# Side-chain swaps in a minibinder against a DUF4258 domain-containing protein

The target was a DUF4258 domain-containing protein, with the sequence MSDLLPFPLSKKKALEIIRELSIGSERVFYSKHARSRMIEREITMPDVMECLRRGQVTDGPYQAPGGDWRFTISWFRAGSPLQIVGAIDVDEDGKYLVIVTTMQRER

The starting minibinder had the sequence MSEEFRLALGRLRRFLYAHGPGGPEGPPTAEQMAENVRAAEVALRRLGDPEVRAAYERFLRIYEAGRDAYDAHERFLELLVEVYARQQ

Backbone model:
Amino acid sequence: MSDLLPFPLSKKKALEIIRELSIGSERVFYSKHARSRMIEREITMPDVMECLRRGQVTDGPYQAPGGDWRFTISWFRAGSPLQIVGAIDVDEDGKYLVIVTTMQRER
Amino acid sequence: MSEEFRLALGRLRRFLYAHGPGGPEGPPTAEQMAENVRAAEVALRRLGDPEVRAAYERFLRIYEAGRDAYDAHERFLELLVEVYARQQ
């Protein structure tokens, strides 16, 4: 139960988990910072979900000091790359994703 | 990091993101708040650090005053992880 994530978490396995968790939206959460950046850059929740479902991991996964696994996933959107910095984490209910921030060039 | 502490930390993070401003679950219910308190107590007992406990109590005061407590909870989590790492 407690050991829901392999250690170390490979890029391939991280992407598999990201795809699994992004089938629906109920296990994807957004930090306050990510929400602010999305408003600022006019990035929508559907844009983020498409990146999670179709993008490629371009950085990480790296384990943060708090035990969550940080990654960057990237997908093309509106004429430029959209990058999502996220985290894979666990609690008693299972795995979930947090969107930590979003980045898009030339805005 | 022990299993109990890791799961408590994950619960605390999920609470922050689910119930913060614009969060998909809206304001926490009494039950959800009780879950947060339980997870915090697990983590606070493990550390035994009064500064981290004071940070959580500050969050509670802001929350109970009906104010936006997101930044206080986030700061609590940052301090929690920092102190945990220092004790290793």

All structures and binding outcomes described here were computed rather than measured.

## Round 1: R13L/P21G

The R13L/P21G variant was predicted to bind far less tightly than the starting design, which remained the incumbent. In the binder's first helix, Arg13 had formed salt bridges with target Asp68 and Asp89 and hydrogen-bonded to the Gly66 backbone, whereas the loop residue Pro21 only grazed target Arg35. The variant could not be placed reliably. Leucine can make none of those polar bonds, but glycine may also have loosened the loop, so neither swap could be blamed alone.

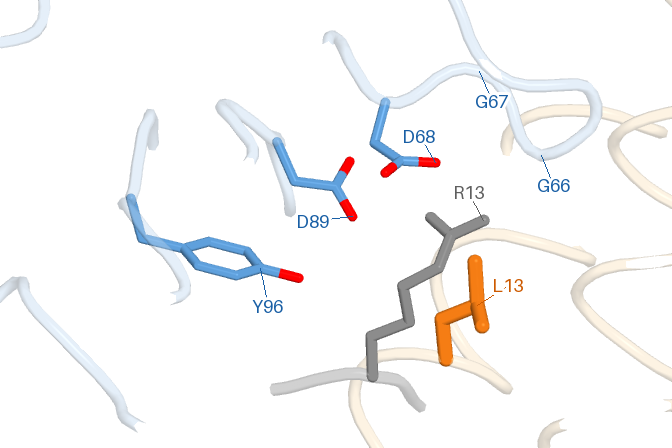
R13L, laid onto the earlier design's pose near target Gly66, Asp68 and Asp89, with the old side chain gray, the new one orange and target residues blue. In every panel, a dashed line is a polar contact in that particular model; a bond that most other predictions lack is treated as absent in the text.

## Round 2: Y70F

Against the incumbent, the predicted binding outcome for Y70F was a wash, and the swap was not kept. Tyr70, in the binder's fourth helix, had rested against target Lys32 and hydrogen-bonded to its backbone. Phenylalanine, lacking the hydroxyl, made no lasting contact, while binder Tyr17 gained packing against target Phe29. Either the hydrogen bond was worth little or the new packing offset its loss.

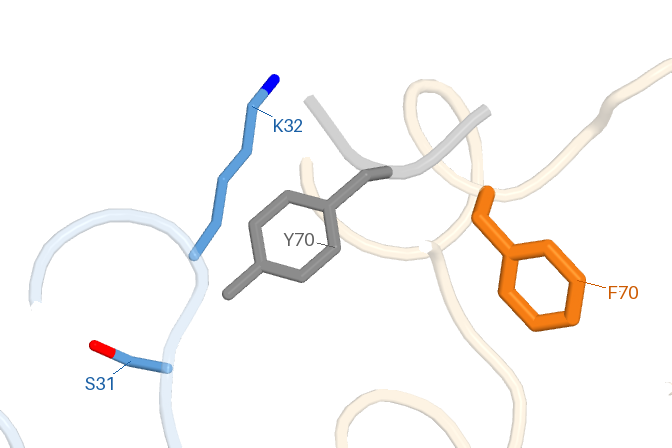
Y70F beside target Ser31 and Lys32.

## Round 3: E3I/Q87R

In the E3I/Q87R variant, the binder's modelled hold on the target was stronger, and this became the incumbent. Glu3, early in the first helix, had only brushed target Ser2, and Gln87, in the fourth helix, had no persistent contact. Neither replacement engaged the target steadily, so the contacts did not explain the gain or apportion it between the swaps.

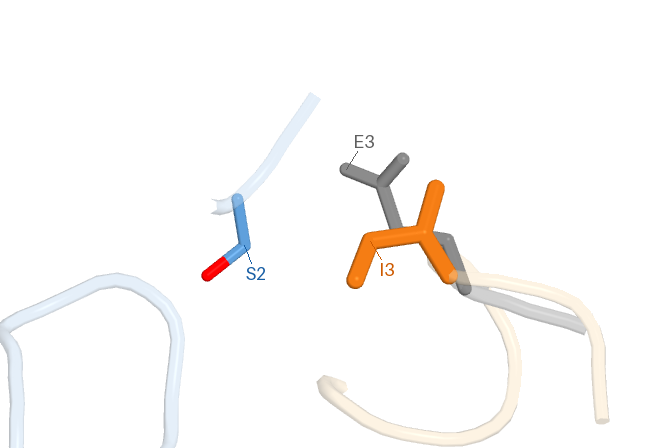
E3I beside target Ser2.

## Round 4: A43V

The sequence containing A43V was predicted to bind more tightly and replaced the incumbent. Position 43 lay in the binder's second helix, where neither alanine nor valine made steady contact with the target. The larger hydrophobic side chain may have improved the binder's own packing, although the interface offered no evidence for this.

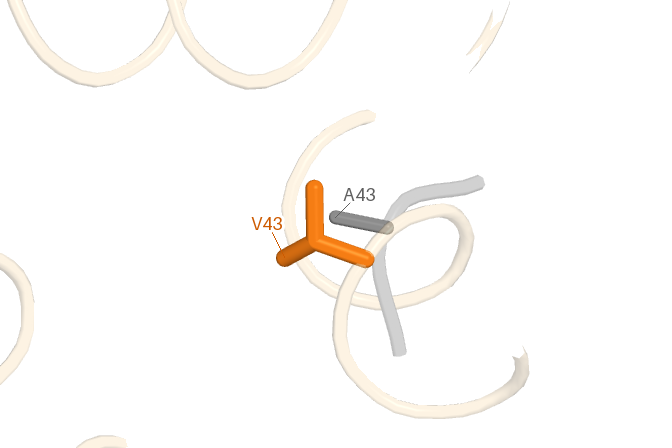
A43V, with no target residue close enough to be drawn.

## Round 5: Y17Q

The Y17Q complex was computed to be much weaker than that of the incumbent, and the swap was discarded. Tyr17, in the binder's first helix, had packed against Phe29, Ser31 and Val98 of the target. With glutamine, no dependable binding arrangement emerged. A flexible amide was probably a poor substitute for a flat ring on this partly hydrophobic surface.

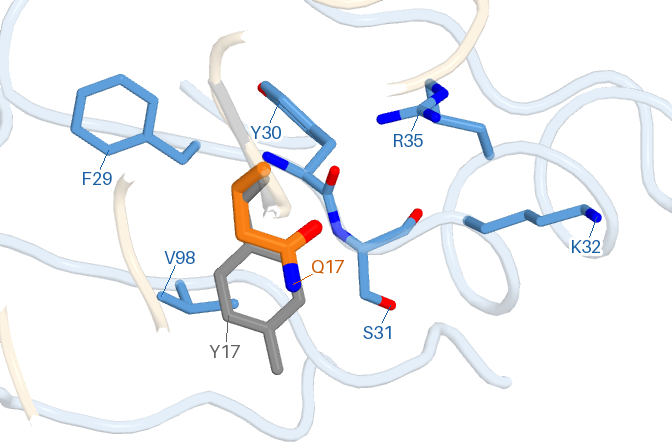
Y17Q among target residues including Phe29, Ser31 and Val98.

## Round 6: G22T/D71E

For G22T/D71E, the predicted outcome was a loss, leaving the incumbent in place. The backbone of Gly22, in a binder loop, had hydrogen-bonded to target Arg35, whereas threonine only packed against it. In the fourth helix, Asp71 had formed a salt bridge with target Lys32, which the longer glutamate scarcely touched despite its identical charge. Either lost interaction could have accounted for the result.

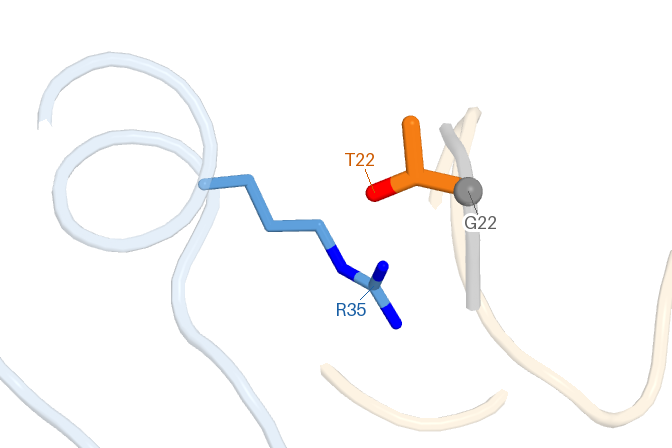
G22T beside target Arg35.

## Round 7: R14D

With R14D, the binder's predicted grip was far weaker, and the incumbent stood. Arg14, in the first helix, had packed against target Phe29 and Tyr96 and formed salt bridges with Asp91 and Asp93, though it also lay near the like-charged Arg27. The variant had no trustworthy pose. Aspartate presumably lacked the reach for that packing and turned attraction to the target's carboxylates into repulsion.

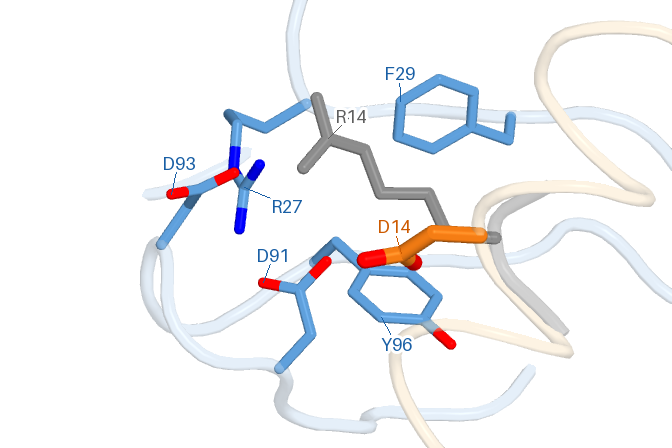
R14D, laid onto the earlier design's pose near target Arg27, Phe29, Asp91, Asp93 and Tyr96.

## Round 8: Y70H

The sequence carrying Y70H bound about as tightly as the incumbent in the prediction and was not adopted. Histidine gave up the tyrosine's hydrogen bond and packing at target Lys32, retaining only a glancing contact. Together with Y70F, this suggested that the interface depended little on binder Tyr70.

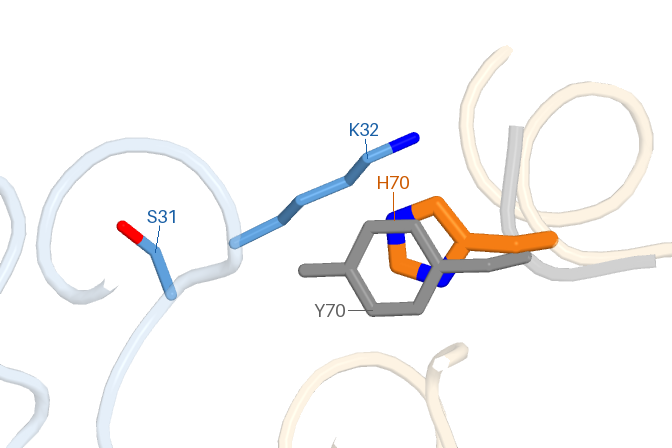
Y70H beside target Ser31 and Lys32.

## Round 9: R14E/E25P

The R14E/E25P variant was expected to bind far less tightly than the incumbent and was rejected. Binder Arg14 had paired with target Asp91 and Asp93, while the loop residue Glu25 had merely skimmed target Phe29. No reliable pose was found for the variant. The result echoed R14D and was consistent with an acid being unwelcome at position 14, although proline could also have distorted the loop.

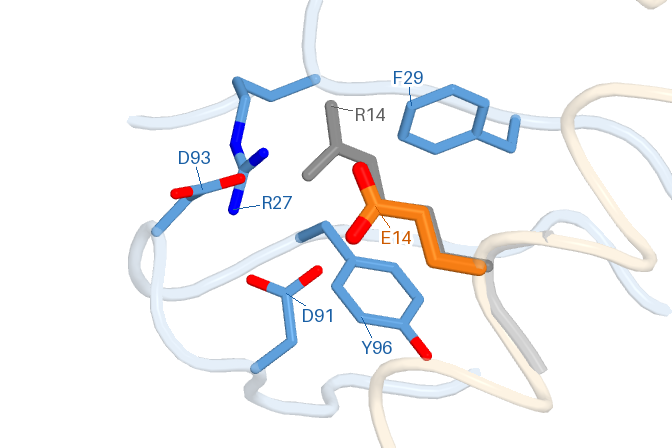
R14E, laid onto the earlier design's pose near target Arg27, Phe29, Asp91, Asp93 and Tyr96.

## Round 10: M1K/Y84W

Relative to the incumbent, M1K/Y84W gave a loss in computed binding, and neither swap was retained. The binder's terminal methionine had packed against target Gly66, a contact that lysine did not sustain. At position 84 in the fourth helix, tryptophan only grazed target Pro65, as tyrosine had. The lost nonpolar packing was a plausible cause, but a cost from the bulkier ring could not be excluded.

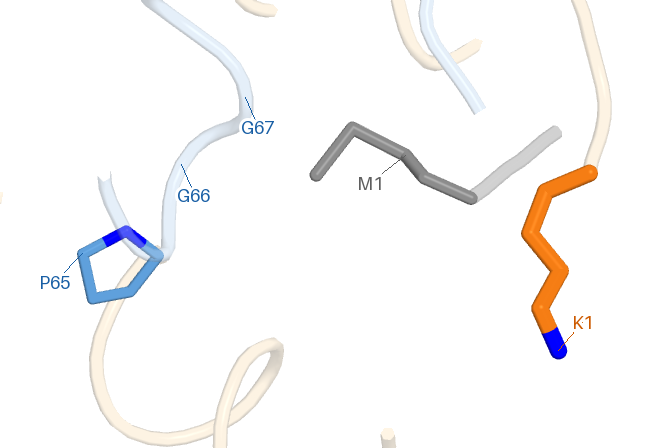
M1K near target Pro65, Gly66 and Gly67.

## Round 11: Y17H

In the Y17H variant, the modelled hold on the target was essentially unchanged, so the incumbent kept its tyrosine. Histidine still packed against target Ser31 and Val98 but no longer against Phe29. Since glutamine had fared so poorly, a flat ring appeared to matter more at this binder position than the hydroxyl or the Phe29 contact.

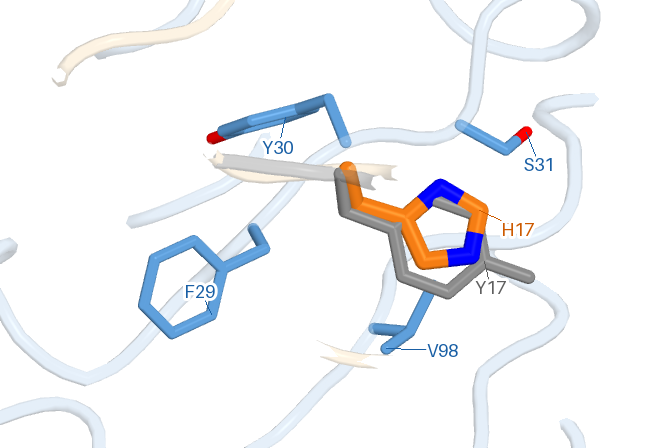
Y17H among target Phe29, Tyr30, Ser31 and Val98.

## Round 12: V81A

The sequence containing V81A was predicted to bind much more loosely than the incumbent and was set aside. Val81, in the binder's fourth helix, had packed against the target loop at Pro65 and Gly66, whereas alanine hardly reached Pro65. Binder Arg13 also exchanged its salt bridge with target Asp68 for simple packing. The branched hydrophobic side chain may therefore have both filled space against the loop and helped to align the neighbouring charge pair.

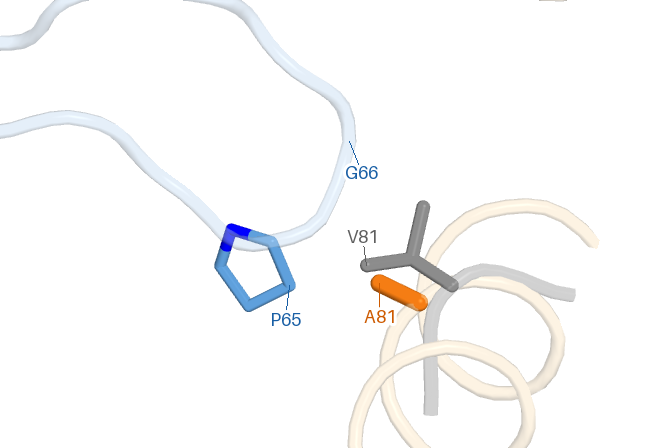
V81A beside target Pro65 and Gly66.

## Round 13: I3E

The complex with I3E was modelled as less tight than that of the incumbent, which retained isoleucine. Binder Ile3 by now lay against target Met1, while the restored glutamate lay against target Leu4. A nonpolar side chain probably suited these hydrophobic neighbours better. Because binder Arg87 stayed in place, this reversal supported a contribution from E3I in round 3, without establishing whether Q87R had helped.

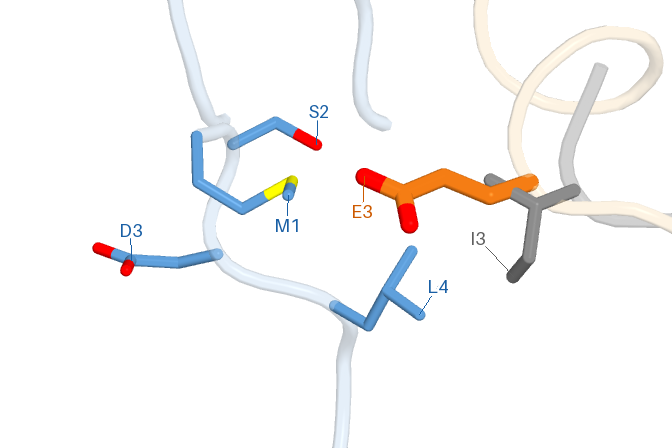
I3E near target Met1, Ser2, Asp3 and Leu4.

## Round 14: G20L

The predicted binding outcome for G20L was a gain, and the variant became the incumbent. Neither glycine nor leucine at this binder loop position touched the target consistently, so direct contact did not account for the result. Leucine allows fewer backbone conformations than glycine and may have steadied the loop that approached target Arg35.

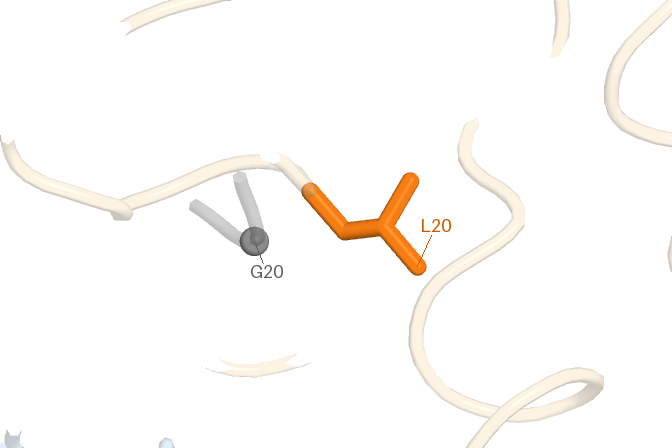
G20L, with no target residue close enough to be drawn.

## Round 15: R11E/E25K

With R11E/E25K, the binder's computed hold was weaker, and the incumbent was retained. Arg11, in the first helix, had packed against target Asp91 and Glu92 and formed a salt bridge with the latter. Glutamate instead put a like charge beside Glu92. In the binder loop, Lys25 packed against target Phe29, which Glu25 had only grazed. Repulsion at position 11 was the likelier cause, although the swaps were not separated.

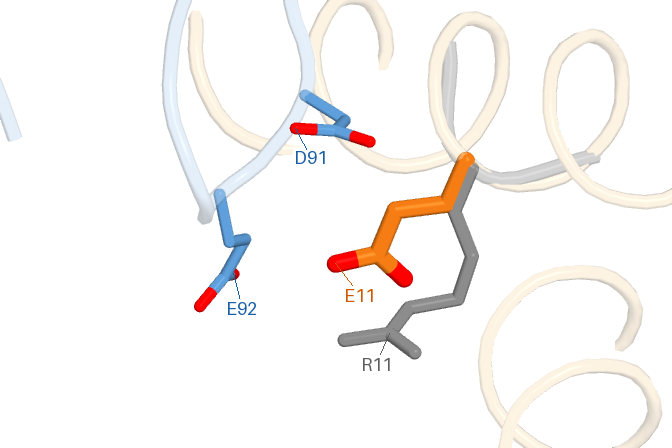
R11E beside target Asp91 and Glu92.

## Round 16: Y17W

The Y17W sequence bound more loosely than the incumbent in the prediction and was not carried forward. Tryptophan preserved the tyrosine's packing against target Phe29, Ser31 and Val98 and also reached Tyr96. The broader contact thus brought no benefit, perhaps because the fused rings were too bulky for a site that accommodated tyrosine or histidine.

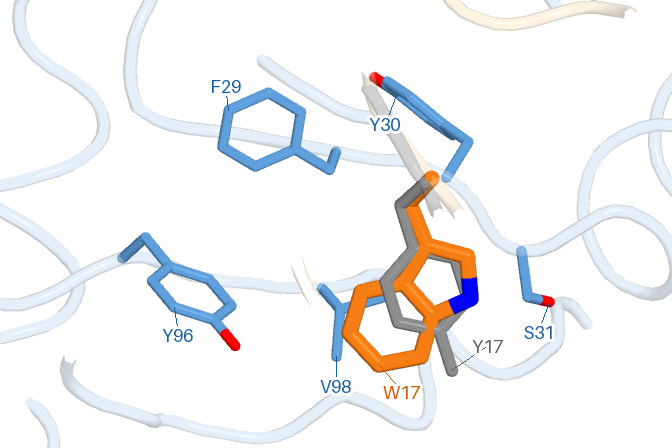
Y17W among target Phe29, Tyr30, Ser31, Tyr96 and Val98.

## Round 17: G22D

The G22D variant was predicted to bind less tightly than the incumbent, and glycine was kept. At this stage binder Gly22 only brushed target Arg35, which hydrogen-bonded to the backbone of binder Pro21 instead. Aspartate formed no salt bridge with Arg35, and the Pro21 bond disappeared. Threonine at position 22 had also been accompanied by a lost backbone bond, suggesting that the loop needed glycine's conformational freedom.

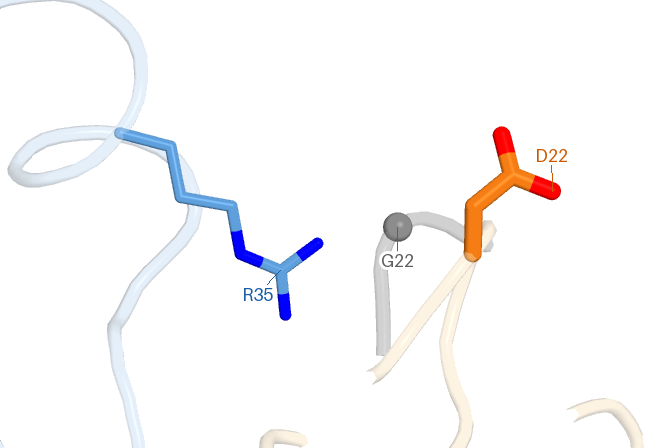
G22D beside target Arg35.

## The final design

The best design overall was the incumbent from round 14, carrying E3I/G20L/A43V/Q87R. It was predicted to bind far more tightly than the starting design, with a confidently modelled interface. Among the changed residues, only Ile3 made steady contact, in this model with target Leu4.

The final sequence was MSIEFRLALGRLRRFLYAHLPGGPEGPPTAEQMAENVRAAEVVLRRLGDPEVRAAYERFLRIYEAGRDAYDAHERFLELLVEVYARRQ

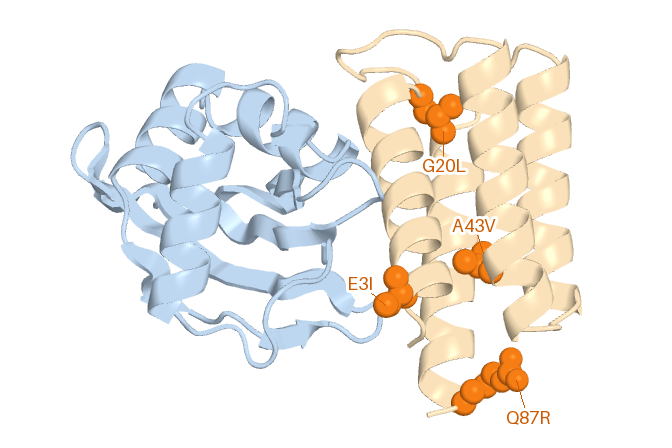
The whole final complex, with the target pale blue, the binder pale orange and the side chains that differ from the start shown as orange spheres.

## What the target wants from a binder

The predictions favored a first helix that presented long, positively charged side chains to the target's acidic residues. Binder Arg14, which met target Asp91 and Asp93 while packing against Phe29 and Tyr96, had the clearest support. Arg13, facing target Asp68 and Asp89, and Arg11, facing Glu92, fitted the same pattern but were changed only in paired swaps.

Nonpolar packing was favored where its size matched the site. Binder position 17 suited tyrosine or histidine against target Ser31 and Val98, position 81 suited valine against target Pro65 and Gly66, and position 3 suited isoleucine near the target's amino terminus. Binder Gly22 was preferred beside target Arg35, as, less certainly, were Asp71 beside target Lys32 and Met1 beside target Gly66. Position 70 was tolerant, while Leu20 and Val43 improved predicted binding without steady target contact.

The predictions argued against acids facing the target's carboxylates, glutamine or tryptophan at binder position 17, a smaller side chain at position 81, and the replacement of glycine at position 22.